Designing a nanobody against ribosomal protein uS15

The site on bacterial small ribosomal subunit protein uS15 posed a mixed chemical problem. Its helices exposed leucines and isoleucines among polar groups and several arginines, so a binder had to cover greasy surface while accommodating nearby charge. All structures and binding effects described here were computed, and none were measured.

Target sequence: MGLDTSTKKQIINDHKLNDSDTGSTEVQIAILTKRILGLTDHLIQHNHDEITRRGLLRLVSQRRKLLRYLKSENTQRYLSIIATLNLRK

Starting nanobody: QVQLVESGGGLVQPGGSLRLSCAASRSIANFLLVGWYRQAPGKERESVASHQVGLKAQYADSVKGRFTISRDNAKNTVYLQMNSLKPEDTAVYYCTTLDEVTMEASWGQGTQVTVSS

Predicted starting complex, target first:
């Protein structure tokens, strides 16, 4: 249901190729994107699971807040992560 | 609630191909996930292919390299291209979606695929 430790470390490594002052926001967006994947697969099979539904809504909202923050701080980094993750605004 | 209608199933010989379609009653651009599940007689339902916005498509190991999920947002349709079909692929195939706003899952009624000589 959640991310295992090795998957989380791989996501961090993939996005921490940048220095520490830029990588934490993109890393968190990427981690949230992977967590959203897992919860959506679960919820498809268990549509009445209200705890998971509320958790998924919270993760999507958190990712959206981080994307909004990144857009206000650095438009080019925002456009890059949107393209990399193929996300909708 | 979105309504999903599968089509394109049928009888096909081993090694053959089929393309399943799933027509949605409203825009699929707003779905967090679209996917295909199947259930063979006497077996549990299993995920075959799924696609979440922003991620690569995921496939069951038994169909990798043979099946391809895709979507056409303009037609509100999800597809499953099935190549090199085997008798083990015989099942009812179901289209599924997850709404990105409500997080509600929807399932179609299913379409039968039979692979037999």
């Amino acid at each position: 249901m959640g991310l295992d430790t090795s998957t989380k470390k791989q996501i961090i490594n993939d996005h921490k190729l940048n220095d520490s002052d830029t990588g934490s926001t993109e890393v968190q967006i990427a981690i949230l994107t992977k967590r959203i994947l897992g919860l959506t697969d679960h919820l498809i099979q268990h549509n009445h699971d209200e705890i998971t539904r509320r958790g998924l809504l919270r993760l999507v909202s958190q990712r959206r807040k981080l994307l909004r923050y990144l857009k206000s701080e650095n438009t080019q980094r925002y456009l890059s992560i949107i393209a990399t993750l193929n996300l909708r605004k | 609630q979105v309504q999903l209608v599968e089509s394109g199933g049928g009888l096909v010989q081993p090694g053959g191909s089929l393309r399943l379609s799933c027509a949605a009653s409203r825009s699929i651009a707003n779905f967090l996930l679209v996917g295909w599940y199947r259930q063979a007689p006497g077996k549990e339902r299993e995920s075959v292919a799924s696609h979440q916005v922003g991620l690569k498509a995921q496939y069951a190991d038994s169909v990798k390299g043979r099946f391809t999920i895709s979507r056409d947002n303009a037609k509100n349709t999800v597809y499953l291209q099935m190549n090199s079909l085997k008798p083990e692929d015989t099942a009812v195939y179901y289209c599924t979606t997850l709404d990105e706003v409500t997080m509600e899952a929807s399932w179609g009624q299913g379409t039968q695929v039979t692979v037999s000589s």

Numbering runs sequentially along each chain, not by an antibody scheme. Each variant was built on and compared with the template, the best design up to that point.

1. G54D/L98F/E100R changed a glycine whose backbone hydrogen-bonded to target N86, a leucine lying against target T40, L43 and I44, and a glutamate paired with target R88. With these in the binder, predicted affinity fell. No reliable bound structure emerged. Facing R88 with another arginine may have been repulsive, but the three effects could not be separated.

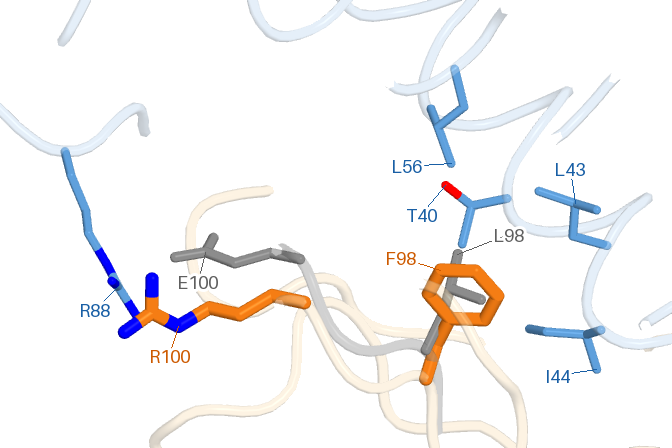
L98F and E100R near target T40, L43, I44 and R88, with old side chains gray, new ones orange and target residues blue. The close-ups each come from a single predicted structure, whose polar contacts are dashed; some don't hold up in repeat predictions, and the text doesn't count them.

2. L33Y replaced a CDR1 leucine that touched target I44. The predicted effect was beneficial, and this variant became the template. The tyrosine reached both T40 and I44, suggesting that its ring covered the helix more fully. Binder G54 and L55 gained backbone hydrogen bonds to target L87 and N86, and binder E100 paired with target R64, although binder L32 lost target I36 and T40.

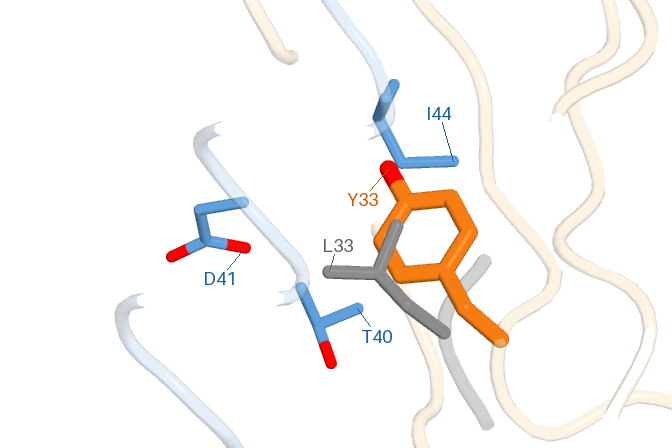
L33Y beside target T40, D41 and I44.

3. L98I swapped the CDR3 leucine resting on target T40, L43 and I44 for its isomer. Modelled binding strength seemed level with the template, which was kept. Isoleucine met the same residues, as suited a similar hydrophobic side chain. Binder L32 regained target I36, while the two newly acquired backbone bonds disappeared.

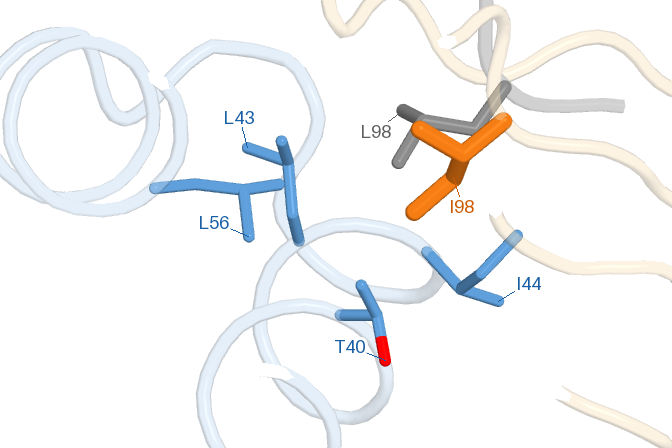
L98I with target T40, L43, I44 and L56.

4. L55N/L98K altered binder L55, which touched target L37 and bonded through its backbone to N86, and L98 on the T40/L43/I44 patch. Predicted affinity dropped sharply. The complex could not be modelled with confidence. Both substitutions put polar groups where leucines had met hydrophobic surface, a plausible cost in either place.

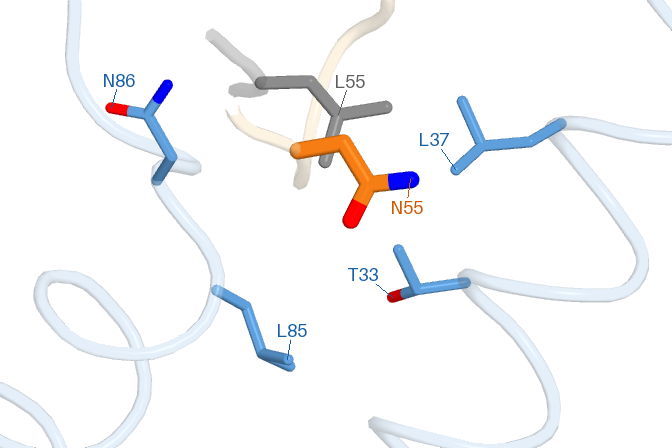
L55N near target T33, L37, L85 and N86.

5. Y33W/L98I/V101L changed two residues covering target T40 and I44, plus a valine that grazed target L57. The computed verdict was detrimental, with no dependable binding geometry. Since L98I alone had been neutral, suspicion fell on the bulkier tryptophan, the longer residue at 101, or the combination.

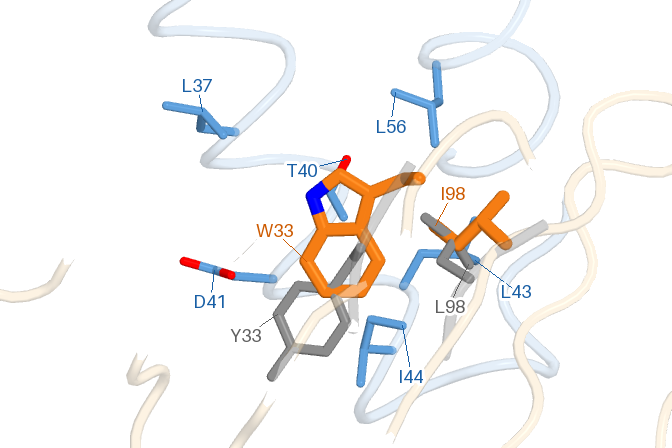
L98I and Y33W among target L37, T40, L43 and I44.

6. A57P replaced a CDR2 alanine that had no lasting contact with the target. Predicted binding stayed about level, and the template was unchanged. Proline made no lasting contact either, and the loop apparently tolerated its rigidity.

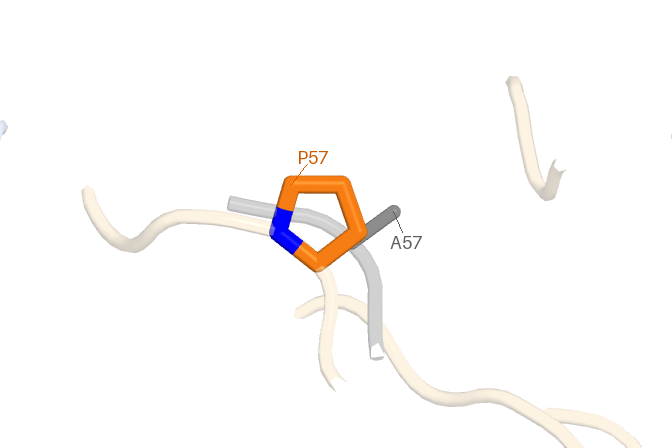
A57P, with no target residue close enough to draw.

7. Y33G/A105T removed the ring on target T40 and I44 and enlarged an alanine that touched target I44 and N47, bonding to N47 through its backbone. Expected affinity fell. The threonine added contact with L43 and another hydrogen bond to N47, but glycine lost hold of the target, and binder L55 lost its bond to N86. The missing ring may have outweighed any gain.

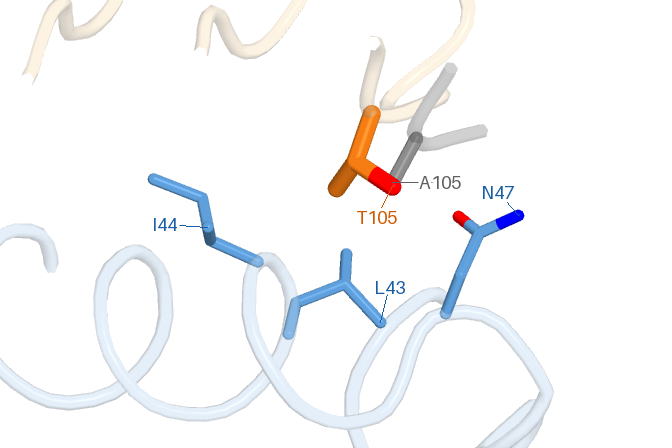
A105T beside target L43, I44 and N47.

8. V53W/L55N/L98P replaced binder residues that lay against target R88, L37 and the T40/L43/I44 patch, respectively. The prediction was strongly unfavorable and gave no trustworthy complex. Proline could have distorted CDR3, though the large tryptophan and the polar asparagine were also suspects.

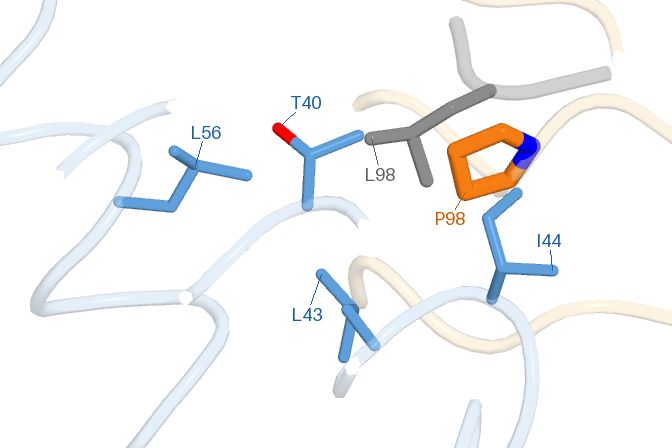
L98P near target T40, L43, I44 and L56, with the variant laid onto the earlier design's pose.

9. L32H/E104R changed a CDR1 leucine touching target L56 and a CDR3 glutamate that only brushed target N47 and R53. Modelled binding seemed stronger, and the pair entered the template. The histidine lay against target T40 and hydrogen-bonded to it. The arginine formed a salt bridge with target E50 and rested on R53 despite their like charges, while binder E100 lost its bridge to R64. Either new polar pairing could have supplied the gain.

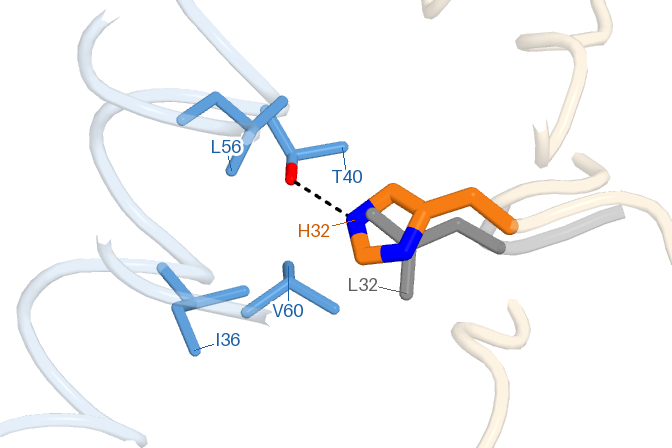
L32H with target I36, T40, L56 and V60.

10. A105H replaced the alanine sitting against target I44 and N47. With this single substitution, predicted affinity fell steeply. No convincing bound arrangement was found, suggesting that an imidazole ring did not fit where a methyl group had.

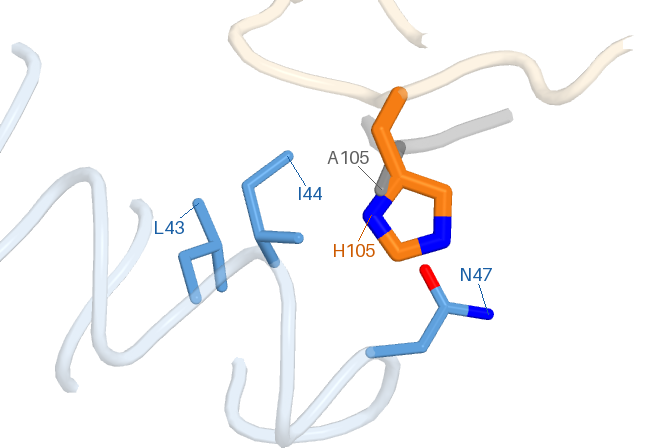
A105H next to target L43, I44 and N47.

11. G54M/A105I enlarged a glycine that skimmed target residues L85 through R88, along with the same alanine beside I44 and N47. The computed effect was severely detrimental. Methionine reached target L67 and isoleucine still touched I44 and N47, but the backbone bond to N47 vanished. In the binder framework, W107 lost its hydrogen bond to I44 and Y37 lost target Q45. Bulk at either position may have displaced the binder.

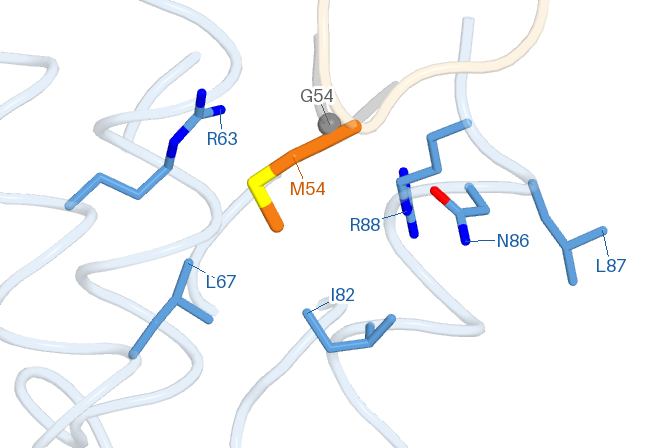
G54M near target R63, L67, N86, L87 and R88.

12. H32R/L98D/R104D changed the histidine bonded to target T40, the leucine on the hydrophobic patch, and the arginine paired with target E50. Predicted binding was far weaker than for the template, and the binder could not be placed confidently. Burying aspartate at 98 would be costly, and aspartate at 104 could repel E50, but neither effect was isolated.

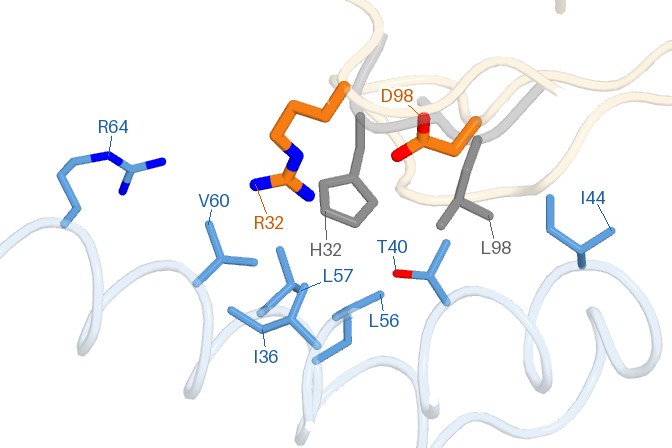
L98D and H32R near target T40, I44, L56 and V60, with the variant laid onto the earlier design's pose.

13. Q52A/T96I replaced a glutamine that touched target L37 and hydrogen-bonded to T40, and a threonine against target I44. Expected affinity declined. Alanine scarcely reached L37. Isoleucine kept contact with I44, but binder A105 lost that contact and W107 lost its bond to the I44 backbone. The shortened residue 52 or crowding around I44 could each explain the decline.

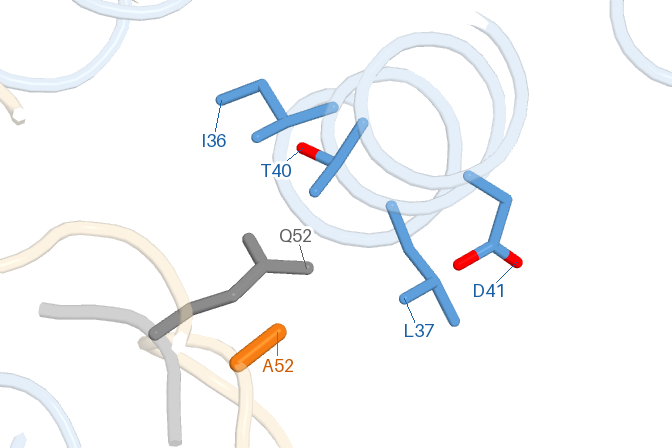
Q52A with target I36, L37, T40 and D41.

14. Y33M/T96Y changed the tyrosine on target T40 and I44 and the threonine on I44. The modelled verdict was unfavorable. Both new residues kept their predecessors' partners, and binder N30 gained a hydrogen bond to target R88, so the contacts did not explain the result.

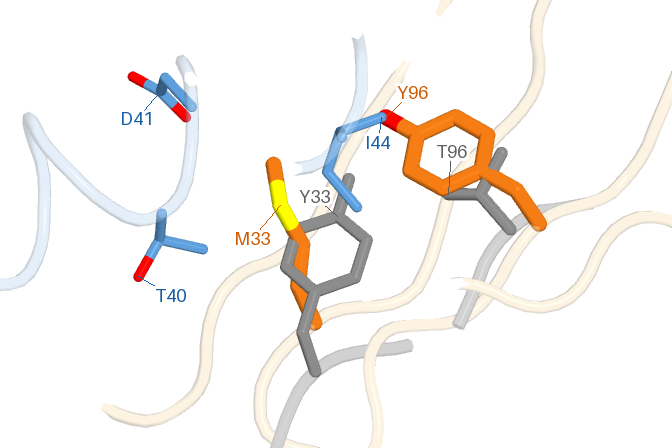
Y33M and T96Y beside target T40, D41 and I44.

15. T102Q lengthened a CDR3 threonine that made only slight contact with target R53. Computed binding strength seemed unchanged, so the template stayed. Residue 102 now hydrogen-bonded to R53, but through its backbone, which suggested that the side chain mattered little.

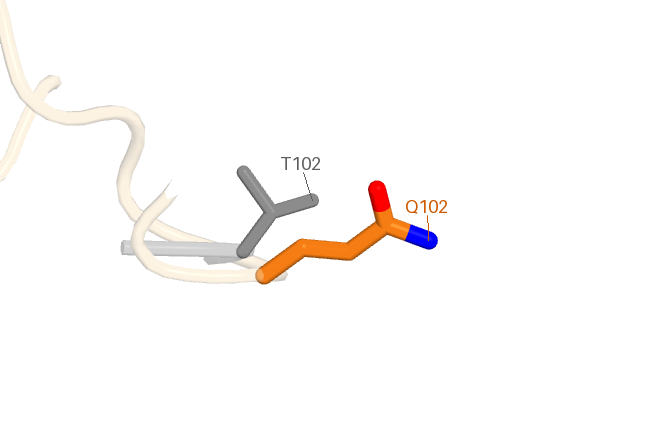
T102Q, with no target residue near enough to show.

16. V53E/K56S/L98I changed a valine that grazed target R63, a lysine that touched target N86 and shared a backbone bond with it, and the leucine on T40, L43 and I44. Predicted affinity rose, and this variant became the template. The glutamate bridged target R63 and R88 and bonded to the R88 backbone. Serine hardly touched N86, while isoleucine kept the leucine's partners. Binder F31 gained a backbone bond to R88 and E100 regained R64, although binder R71 came near the like-charged R88, M103 lost target R53 and Y37 lost Q45. Since L98I had been neutral earlier, better charge matching in CDR2 was the likeliest explanation, though neither CDR2 substitution was tried alone.

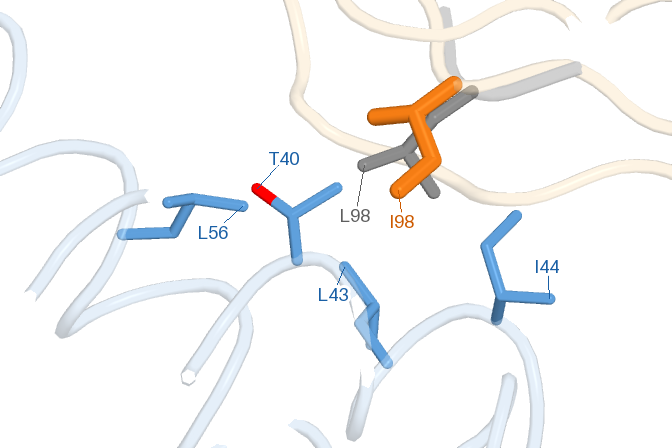
L98I against target T40, L43, I44 and L56.

This last template was the best design overall, carrying L32H/L33Y/V53E/K56S/L98I/E104R. It was predicted to bind far better than the starting nanobody, with moderate confidence in the modelled interface.

Final sequence: QVQLVESGGGLVQPGGSLRLSCAASRSIANFHYVGWYRQAPGKERESVASHQEGLSAQYADSVKGRFTISRDNAKNTVYLQMNSLKPEDTAVYYCTTIDEVTMRASWGQGTQVTVSS

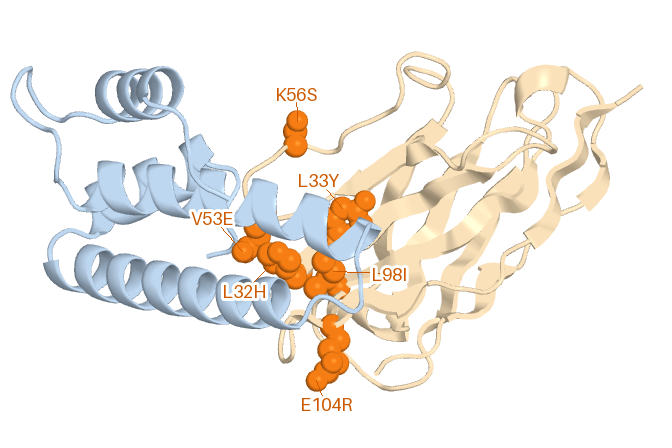
The final complex, with the target pale blue, the binder pale orange and side chains that differ from the start shown as orange spheres.

The predictions favored a hydrophobic center with matched charges around it. Target T40, L43 and I44 were best covered by tyrosine at binder position 33 and leucine or isoleucine at 98, supported by binder Y37, T96 and W107. Binder L55 covered target L37, M103 covered L56, L57 and V60, and the polar H32 and Q52 met T40. At the edges, the favored design set glutamates at 53 and 100 against target R63, R64 and R88, and arginine at 104 against target E50.

The predictions also favored keeping G54 and A105 small, while positions 57 and 102 each tolerated a change. Histidine at 105 was the clearest thing to avoid. Charge or proline at 98, asparagine at 55 and arginine at 100 also looked risky, although each appeared only alongside other substitutions.